# Mutating a nanobody against a CSD domain-containing protein

The target is a CSD domain-containing protein from Alphaproteobacteria.

Target sequence: MPTGTIKYLDRGGAWGFISRDDKQPKVFVHVRAAERAGFTELRRGQRWRFTLVERPKGGFEADDLEMLFDEPPPPGR

Starting nanobody, numbered sequentially along the chain: QLQLVESGGGLVQAGGSMRLSCAASRNIANFYVGWHRQAPGKQRELVAKIFGDNTSYADSVKGRFTISRDNTKNTVYLQMNSLKVEDTAVYYCAAIDNRTPKSYWGQGTQVTVSS

Predicted complex (target, then binder):
């Protein structure tokens, strides 16, 4: 499943784009996808694992969001 | 900054129960919190997570483990029932500040399930 970081968020927080870790084109995400995953909002810098679903008018958007934890740092960092 | 300290691990017989605690050094009510485990030679896996009232579980622990939180004590719990030898691992608490997606990790607590 692809992973990425929200790099753009619209002014009202209703939607944004995920910059993908696999360097594929960015993907649209709507705040309702975050709500379906149990979160109240999108924020810049959030890290997600997601699926791609086809939009009714073509293209893809992110769904089935799972927030990612970063790898723990080594001791003493 | 945030420090997390796990406790409650130890040795338990298969079929038994154990409760892990993750104490935070400050309020974590708006953090995304998860329990992870890592058995020897295996990749670390997320076993349970909580954000607000929303919880989810890995299939391998669903129905046996329950994650909960007490925001007045800045503590997240993992209740583990019907423990199996396969549940033997180091268990880590992790938290993400939803506003700044920085992850914080505890040092881990060993859980050993004997047959």
């Amino acid at each position: 499943m692809p992973t990425g970081t929200i790099k753009y968020l619209d002014r009202g927080g209703a939607w944004g784009f995920i910059s993908r870790d696999d360097k594929q084109p960015k993907v649209f995400v709507h705040v309702r996808a975050a709500e379906r995953a149990g979160f109240t909002e999108l924020r810049r810098g959030q890290r997600w694992r997601f699926t791609l679903v086809e939009r009714p008018k073509g293209g893809f958007e992110a769904d089935d969001l799972e927030m990612l934890f970063d790898e723990p740092p080594p001791p003493g960092r | 900054q945030l420090q997390l300290v796990e406790s409650g691990g130890g040795l338990v017989q298969a079929g038994g129960s154990m409760r892990l605690s993750c104490a935070a050094s400050r309020n974590i009510a708006n953090f995304y919190v998860g329990w992870h485990r890592q058995a020897p030679g295996k990749q670390r896996e997320l076993v349970a997570k909580i954000f607000g009232d929303n919880t989810s579980y890995a299939d391998s622990v669903k129905g046996r483990f329950t994650i909960s939180r007490d925001n007045t004590k800045n503590t997240v719990y993992l209740q583990m029932n019907s423990l199996k030898v396969e549940d033997t691992a180091v268990y880590y608490c992790a938290a993400i500040d939803n506003r700044t997606p920085k992850s914080y990790w505890g040092q881990g607590t060993q859980v050993t399930v004997s047959s």

All structures and binding effects described here are computed predictions, not experimental measurements.

## Y32G/V33T

Y32G/V33T, in the binder's CDR1, scores below the starting design, which remains the parent. The mutations remove an aromatic ring and make its neighbour more polar. Neither design has a reliable placement on the target, so contacts cannot explain the drop.

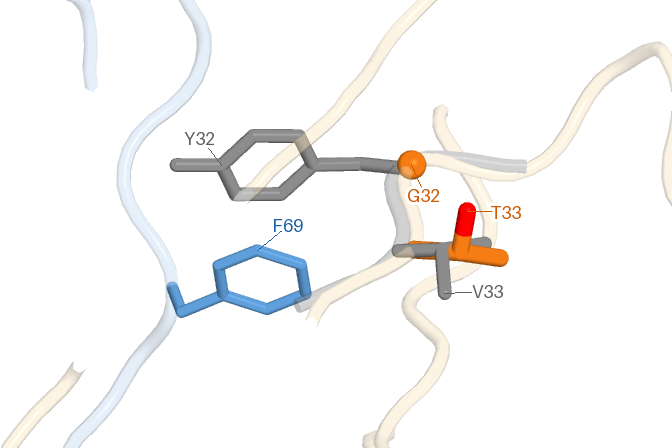
Y32G/V33T near target Phe69, with the parent overlaid on the candidate's pose, old side chains in gray, new ones in orange and target residues in blue. Here and below, any dashes link polar atoms that lie close in one sampled model; a bond that most other predictions lack is treated as absent in the text.

## Y32V/A94T

Predicted affinity falls with Y32V/A94T. Binder Tyr32 again loses its ring, while Ala94 in CDR3 gains a branched, polar side chain. The binding mode is still uncertain, but two losses involving Tyr32 suggest that its ring is useful.

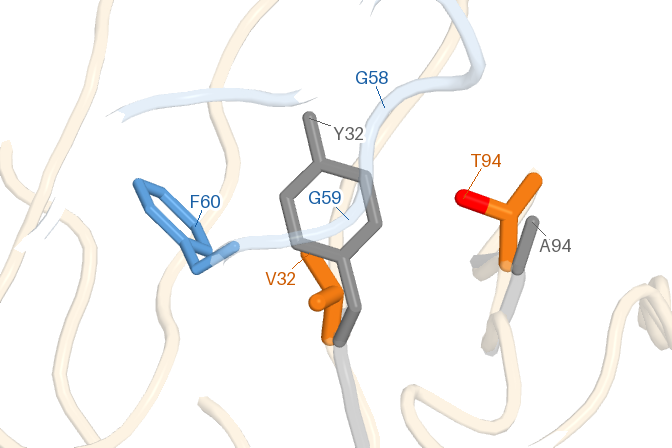
Y32V/A94T with target Gly58, Gly59 and Phe60, the parent superimposed on the candidate's pose.

## A95S/P101T

A95S/P101T is predicted to be neutral and is not kept. It adds two small hydroxyl-bearing side chains to CDR3 and removes proline's backbone constraint, without producing a well-defined interface.

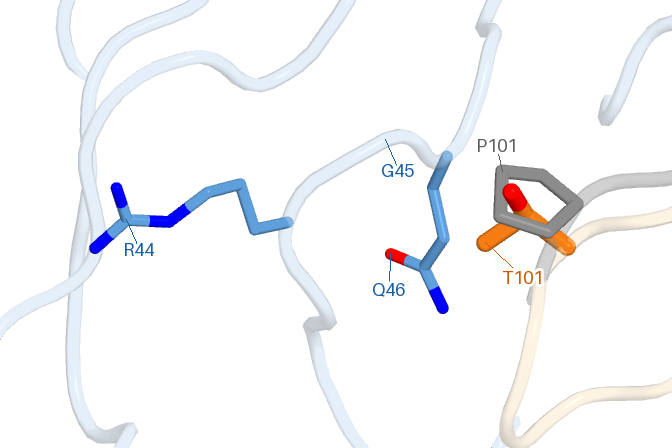
P101T beside target Arg44, Gly45 and Gln46.

## I96M/S103H

With I96M/S103H, the modelled interaction gets weaker. In CDR3, a branched hydrophobic side chain becomes a flexible one, and a small hydroxyl gives way to an imidazole ring. No dependable contacts show which change is responsible.

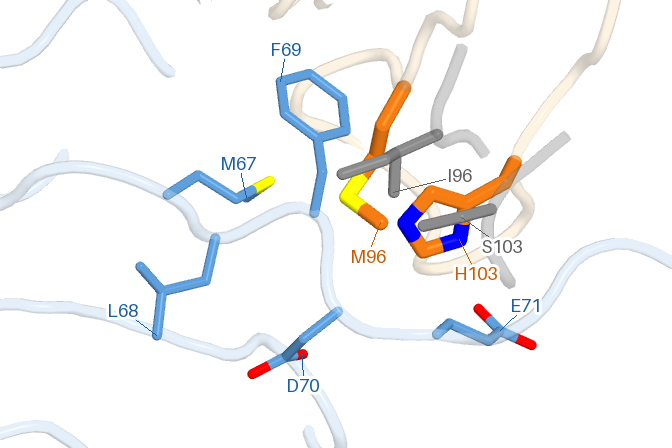
I96M/S103H alongside the target stretch from Met67 to Glu71.

## N98Y/P101G

N98Y/P101G scores about level with the parent, which stays in place. CDR3 gains an aromatic ring and a more flexible backbone, yet its position on the target remains unresolved. The mutations could each be neutral, or their effects could cancel.

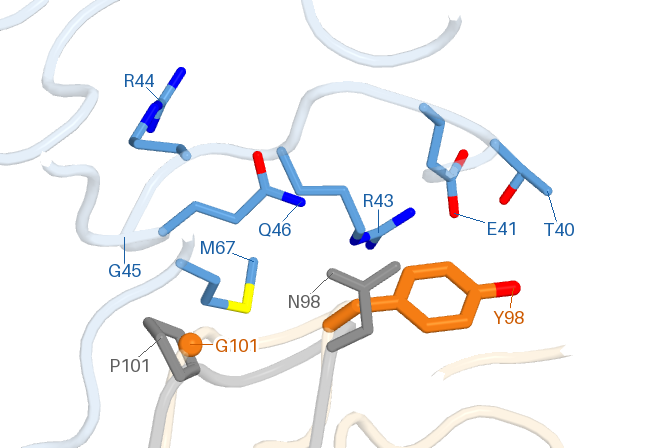
N98Y/P101G among target Thr40, Glu41, Arg43 to Gln46, and Met67.

## A94V/N98S

A94V/N98S is predicted to destabilize the complex. It adds bulk at the base of CDR3 and shortens a polar side chain further along the loop. The pose is too uncertain to supply a cause.

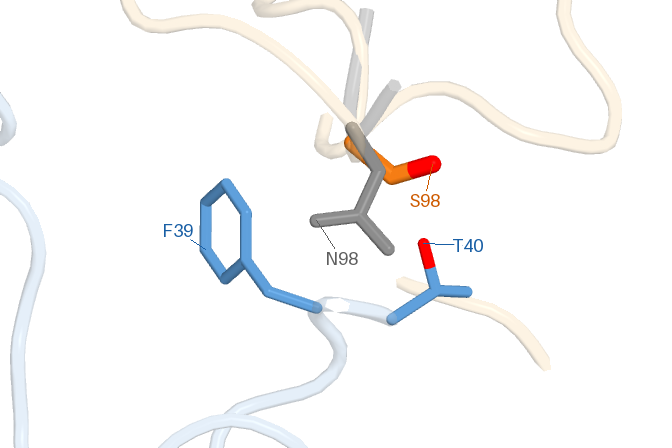
N98S near target Phe39 and Thr40, with the parent overlaid on the candidate's pose.

## A95F/P101K

The A95F/P101K candidate scores below the parent. Two compact CDR3 residues become a large aromatic and a long, positively charged one. The extra size may be hard to accommodate, though there is no trustworthy interface in which to check this.

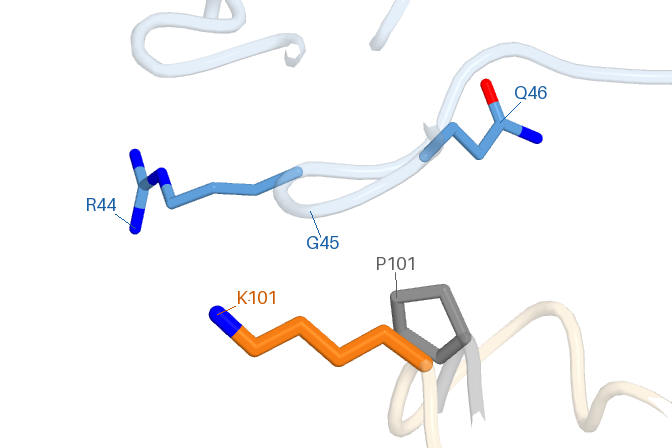
P101K with target Arg44, Gly45 and Gln46.

## V33Y/I96D

V33Y/I96D is predicted to be deleterious. It enlarges a CDR1 side chain and replaces a hydrophobic CDR3 residue with a carboxylate. Burying that charge would be costly, but this reason is tentative because neither design settles into a clear pose.

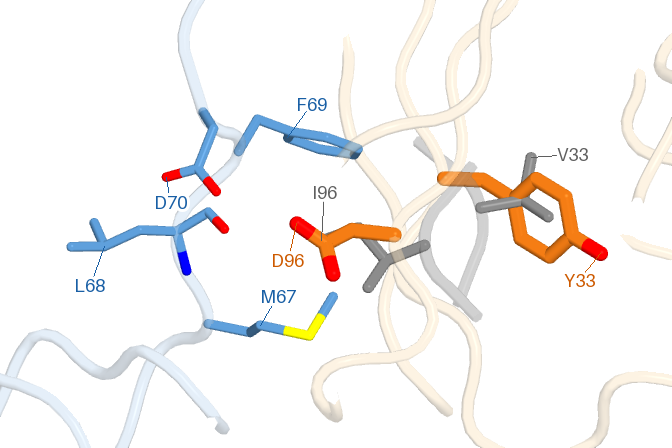
V33Y/I96D with target Met67, Leu68, Phe69 and Asp70.

## G34E/K49P

The modelled interaction weakens with G34E/K49P, so the starting design is still the parent. A charged side chain replaces glycine in CDR1, and proline removes a positive charge and a backbone hydrogen-bond donor in CDR2. Either might strain the nanobody's fold; the uncertain contacts give no answer.

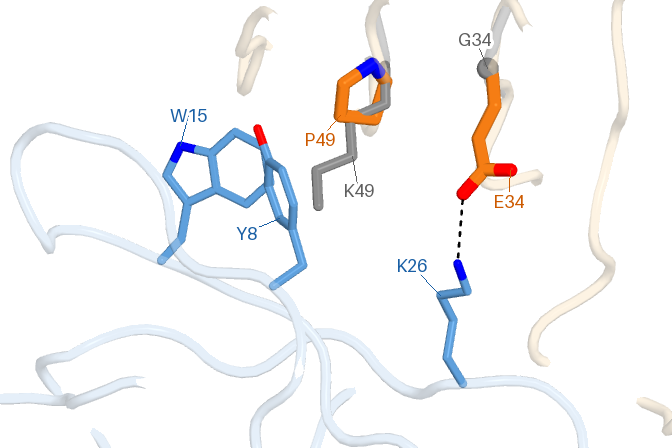
G34E/K49P with target Tyr8, Trp15 and Lys26, the parent superimposed on the candidate's pose.

## G52R/N98Y

Predicted affinity rises with G52R/N98Y, and this candidate becomes the parent. The binder now adopts a defined pose. Its Tyr98, in CDR3, rests against target Phe39, Glu41 and Met67 and hydrogen-bonds to the Glu41 backbone, while its Arg52, in CDR2, only grazes target Thr40.

Tyrosine plausibly suits this patch by offering a ring to nonpolar side chains and a hydroxyl to exposed backbone. However, N98Y was neutral alongside P101G, so the gain may also depend on adding Arg52 or keeping Pro101 in the binder.

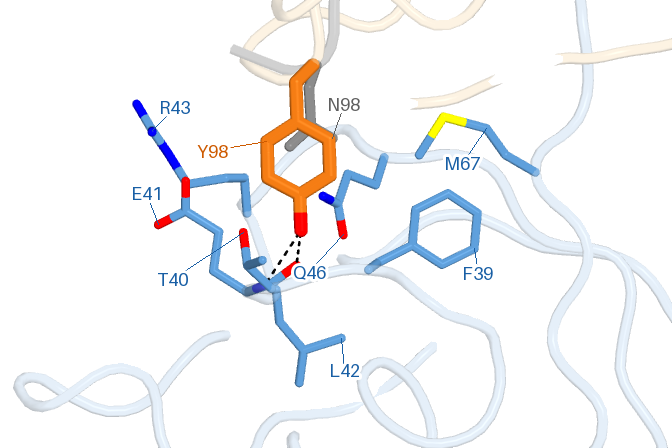
N98Y among target Phe39 to Arg43, Gln46 and Met67.

## N54R/I96L

N54R/I96L is predicted to stabilize the complex, and both mutations are carried forward. In CDR2, binder Asn54 lay against target Gly38 and hydrogen-bonded to its backbone, whereas Arg54 only brushes target Arg36, Ala37 and Gly38. In CDR3, Leu96 meets target Met67 and Phe69, as isoleucine did.

Elsewhere, the backbone of binder Tyr98 gains a hydrogen bond to target Gln46. The mutated residues' own contacts do not explain the improvement, which may reflect a better-seated CDR3.

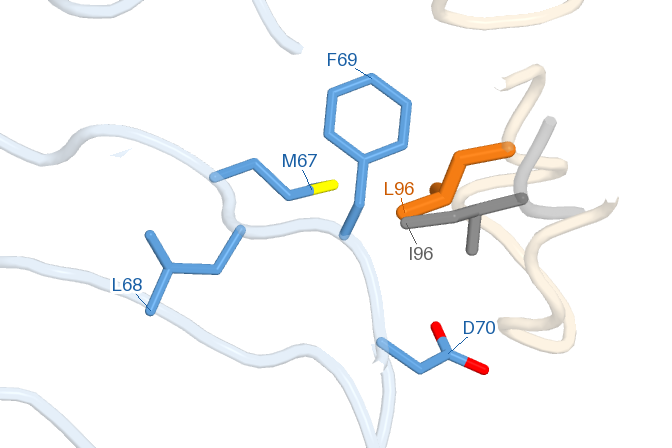
I96L beside target Met67, Leu68, Phe69 and Asp70.

## A95I/K102M

A95I/K102M scores far below the parent. Before mutation, CDR3 residues Ala95 and Lys102 make only marginal contact with target Phe69 and Asp70, respectively; afterwards, the binder has no reliable placement. Isoleucine may crowd the base of the loop, or losing lysine's charge may matter near this acidic part of the target.

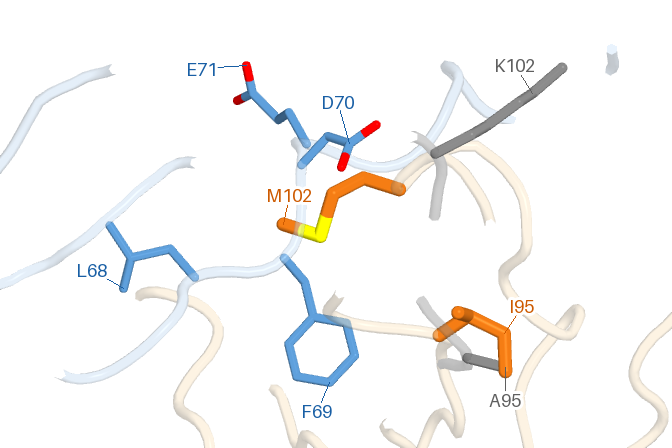
A95I/K102M overlaid on the parent's pose, near target Leu68 to Glu71.

## V33M/P101H

With V33M/P101H, predicted affinity falls. In the parent, binder Val33 lightly touches target Phe69, and binder Pro101 sits against target Gly45 and Gln46. The candidate loses this defined pose. Larger side chains may fit poorly at either site, particularly where the compact proline approaches a target glycine.

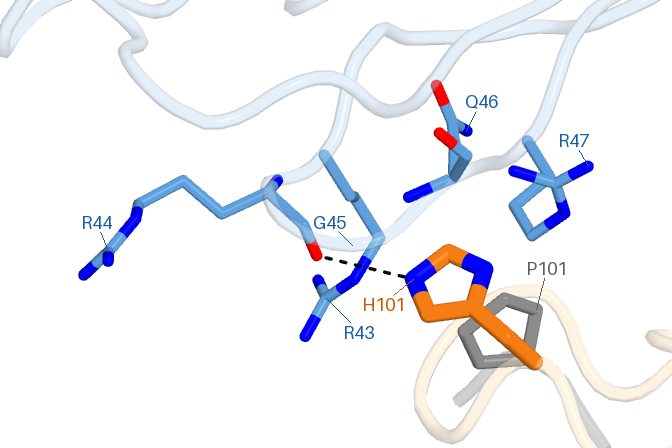
P101H alongside target Arg43 to Arg47.

## A94I/P101M

A94I/P101M is predicted to be strongly deleterious, and the parent is unchanged. Binder Ala94 had nestled against target Phe69, and binder Pro101 against target Gly45 and Gln46; with both enlarged, the binding mode becomes uncertain. Threonine, valine and isoleucine at binder position 94 all appear in lower-scoring candidates. That suggests limited room, although each came with a second mutation.

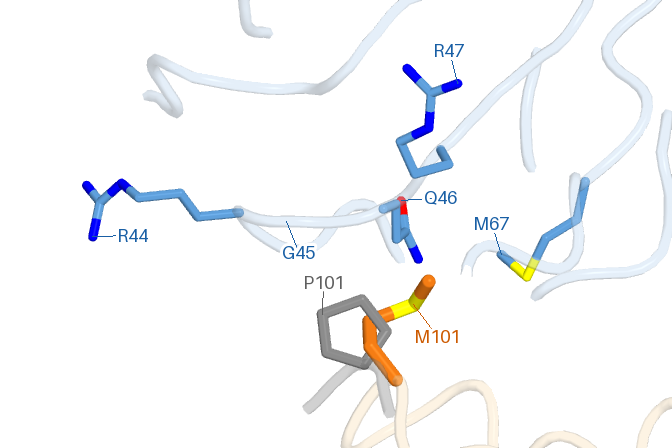
P101M with target Arg44 to Arg47 and Met67.

## F51I/S103N

The modelled interaction gets much stronger with F51I/S103N, which becomes the parent. In CDR2, Ile51 keeps the contact that phenylalanine made with target Phe39. In CDR3, Asn103 still lies against target Asp70 and hydrogen-bonds to that residue's backbone. It also reaches target Phe69, though the bond from the binder's own backbone to Asp70 is lost.

Other binder residues engage as well: Leu46 meets target Phe69, Arg52 settles against target Thr40, and Tyr98 hydrogen-bonds to the Thr40 backbone. The pair appears to allow a closer fit across the interface, but neither mutation can be credited alone.

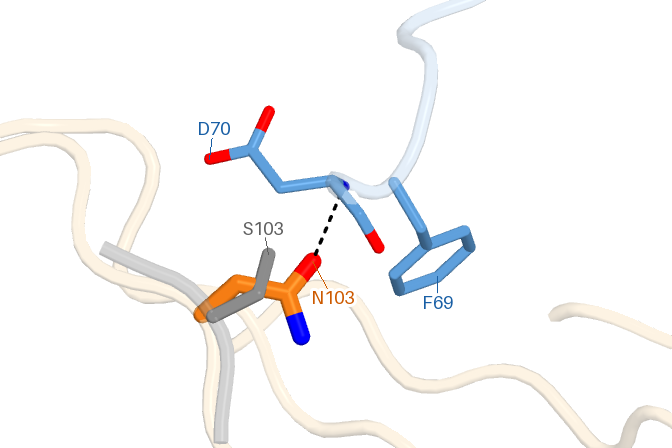
S103N beside target Phe69 and Asp70.

## I51F/R54A

Predicted affinity falls sharply with I51F/R54A, and the candidate is dropped. The restored binder Phe51 contacts target Gly38 as well as Phe39. The parent's Arg54 now lies against target Gly38 and hydrogen-bonds to the backbone of target Arg36, whereas alanine makes no consistent contact.

Binder Arg52 loses its packing against target Thr40, and binder Tyr98 its bond to the Thr40 backbone. Target Glu41 gains contact with binder Tyr98 but loses it with binder Arg99. The bulkier ring, the missing arginine or both may shift the binder out of its close fit.

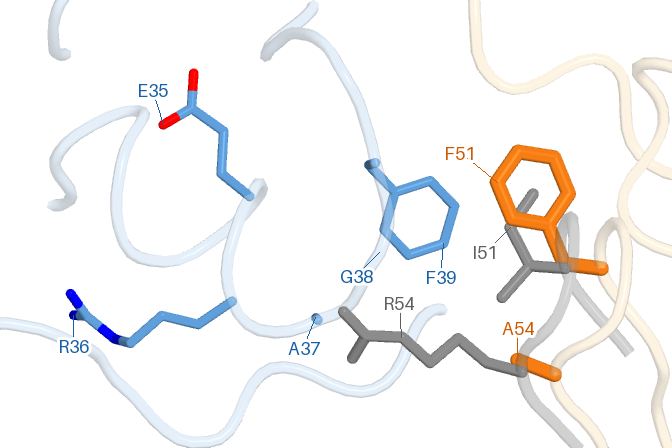
I51F/R54A alongside target Glu35 to Phe39.

## The resulting design

The best design carries F51I/G52R/N54R/I96L/N98Y/S103N. It scores far above the starting nanobody, and its interface is predicted with confidence.

Final sequence: QLQLVESGGGLVQAGGSMRLSCAASRNIANFYVGWHRQAPGKQRELVAKIIRDRTSYADSVKGRFTISRDNTKNTVYLQMNSLKVEDTAVYYCAALDYRTPKNYWGQGTQVTVSS

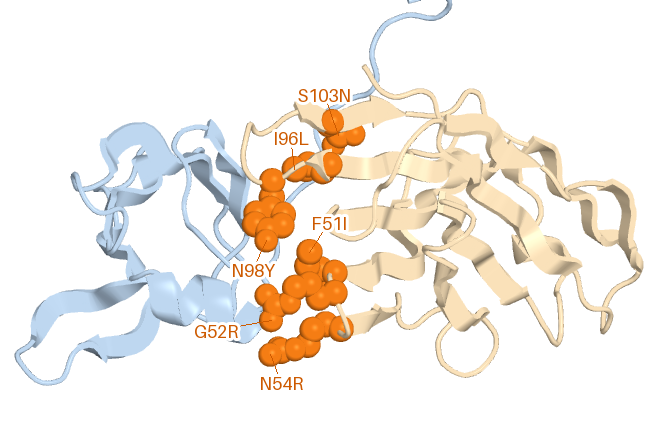
The whole final complex, with the target in pale blue, the binder in pale orange and side chains that differ from the start as orange spheres.

## What this target wants from a binder

The predictions favor hydrophobic and aromatic cover over target Phe39, Met67 and Phe69. Binder Tyr32 spans this patch and hydrogen-bonds to the Met67 backbone. Medium-sized aliphatic side chains complete the cover, with binder Ile51 on Phe39 and Leu96 on Met67 and Phe69. Binder Ala94 and framework His36 and Leu46 also surround target Phe69. Tyrosine at binder position 98 combines packing against Phe39 and Met67 with hydrogen bonds to target Thr40 and Gln46.

Around this patch, the models favor side chains that can bond to the target's backbone: binder Arg52 to Gly38, Arg54 to Arg36, and Asn103 and framework Trp105 to Asp70. Binder Lys49 adds a salt bridge to target Glu66, and the binder's compact Pro101 fits against target Gly45 and Gln46.

The predictions disfavor candidates that remove the binder's Tyr32 ring, replace Val33, enlarge Ala94, put bulky residues at 95 or 101, or place aspartate or methionine at 96. Restoring Phe51 while trimming Arg54 to alanine is also strongly disfavored. Because the mutations all come in pairs, these single-position preferences remain inferences.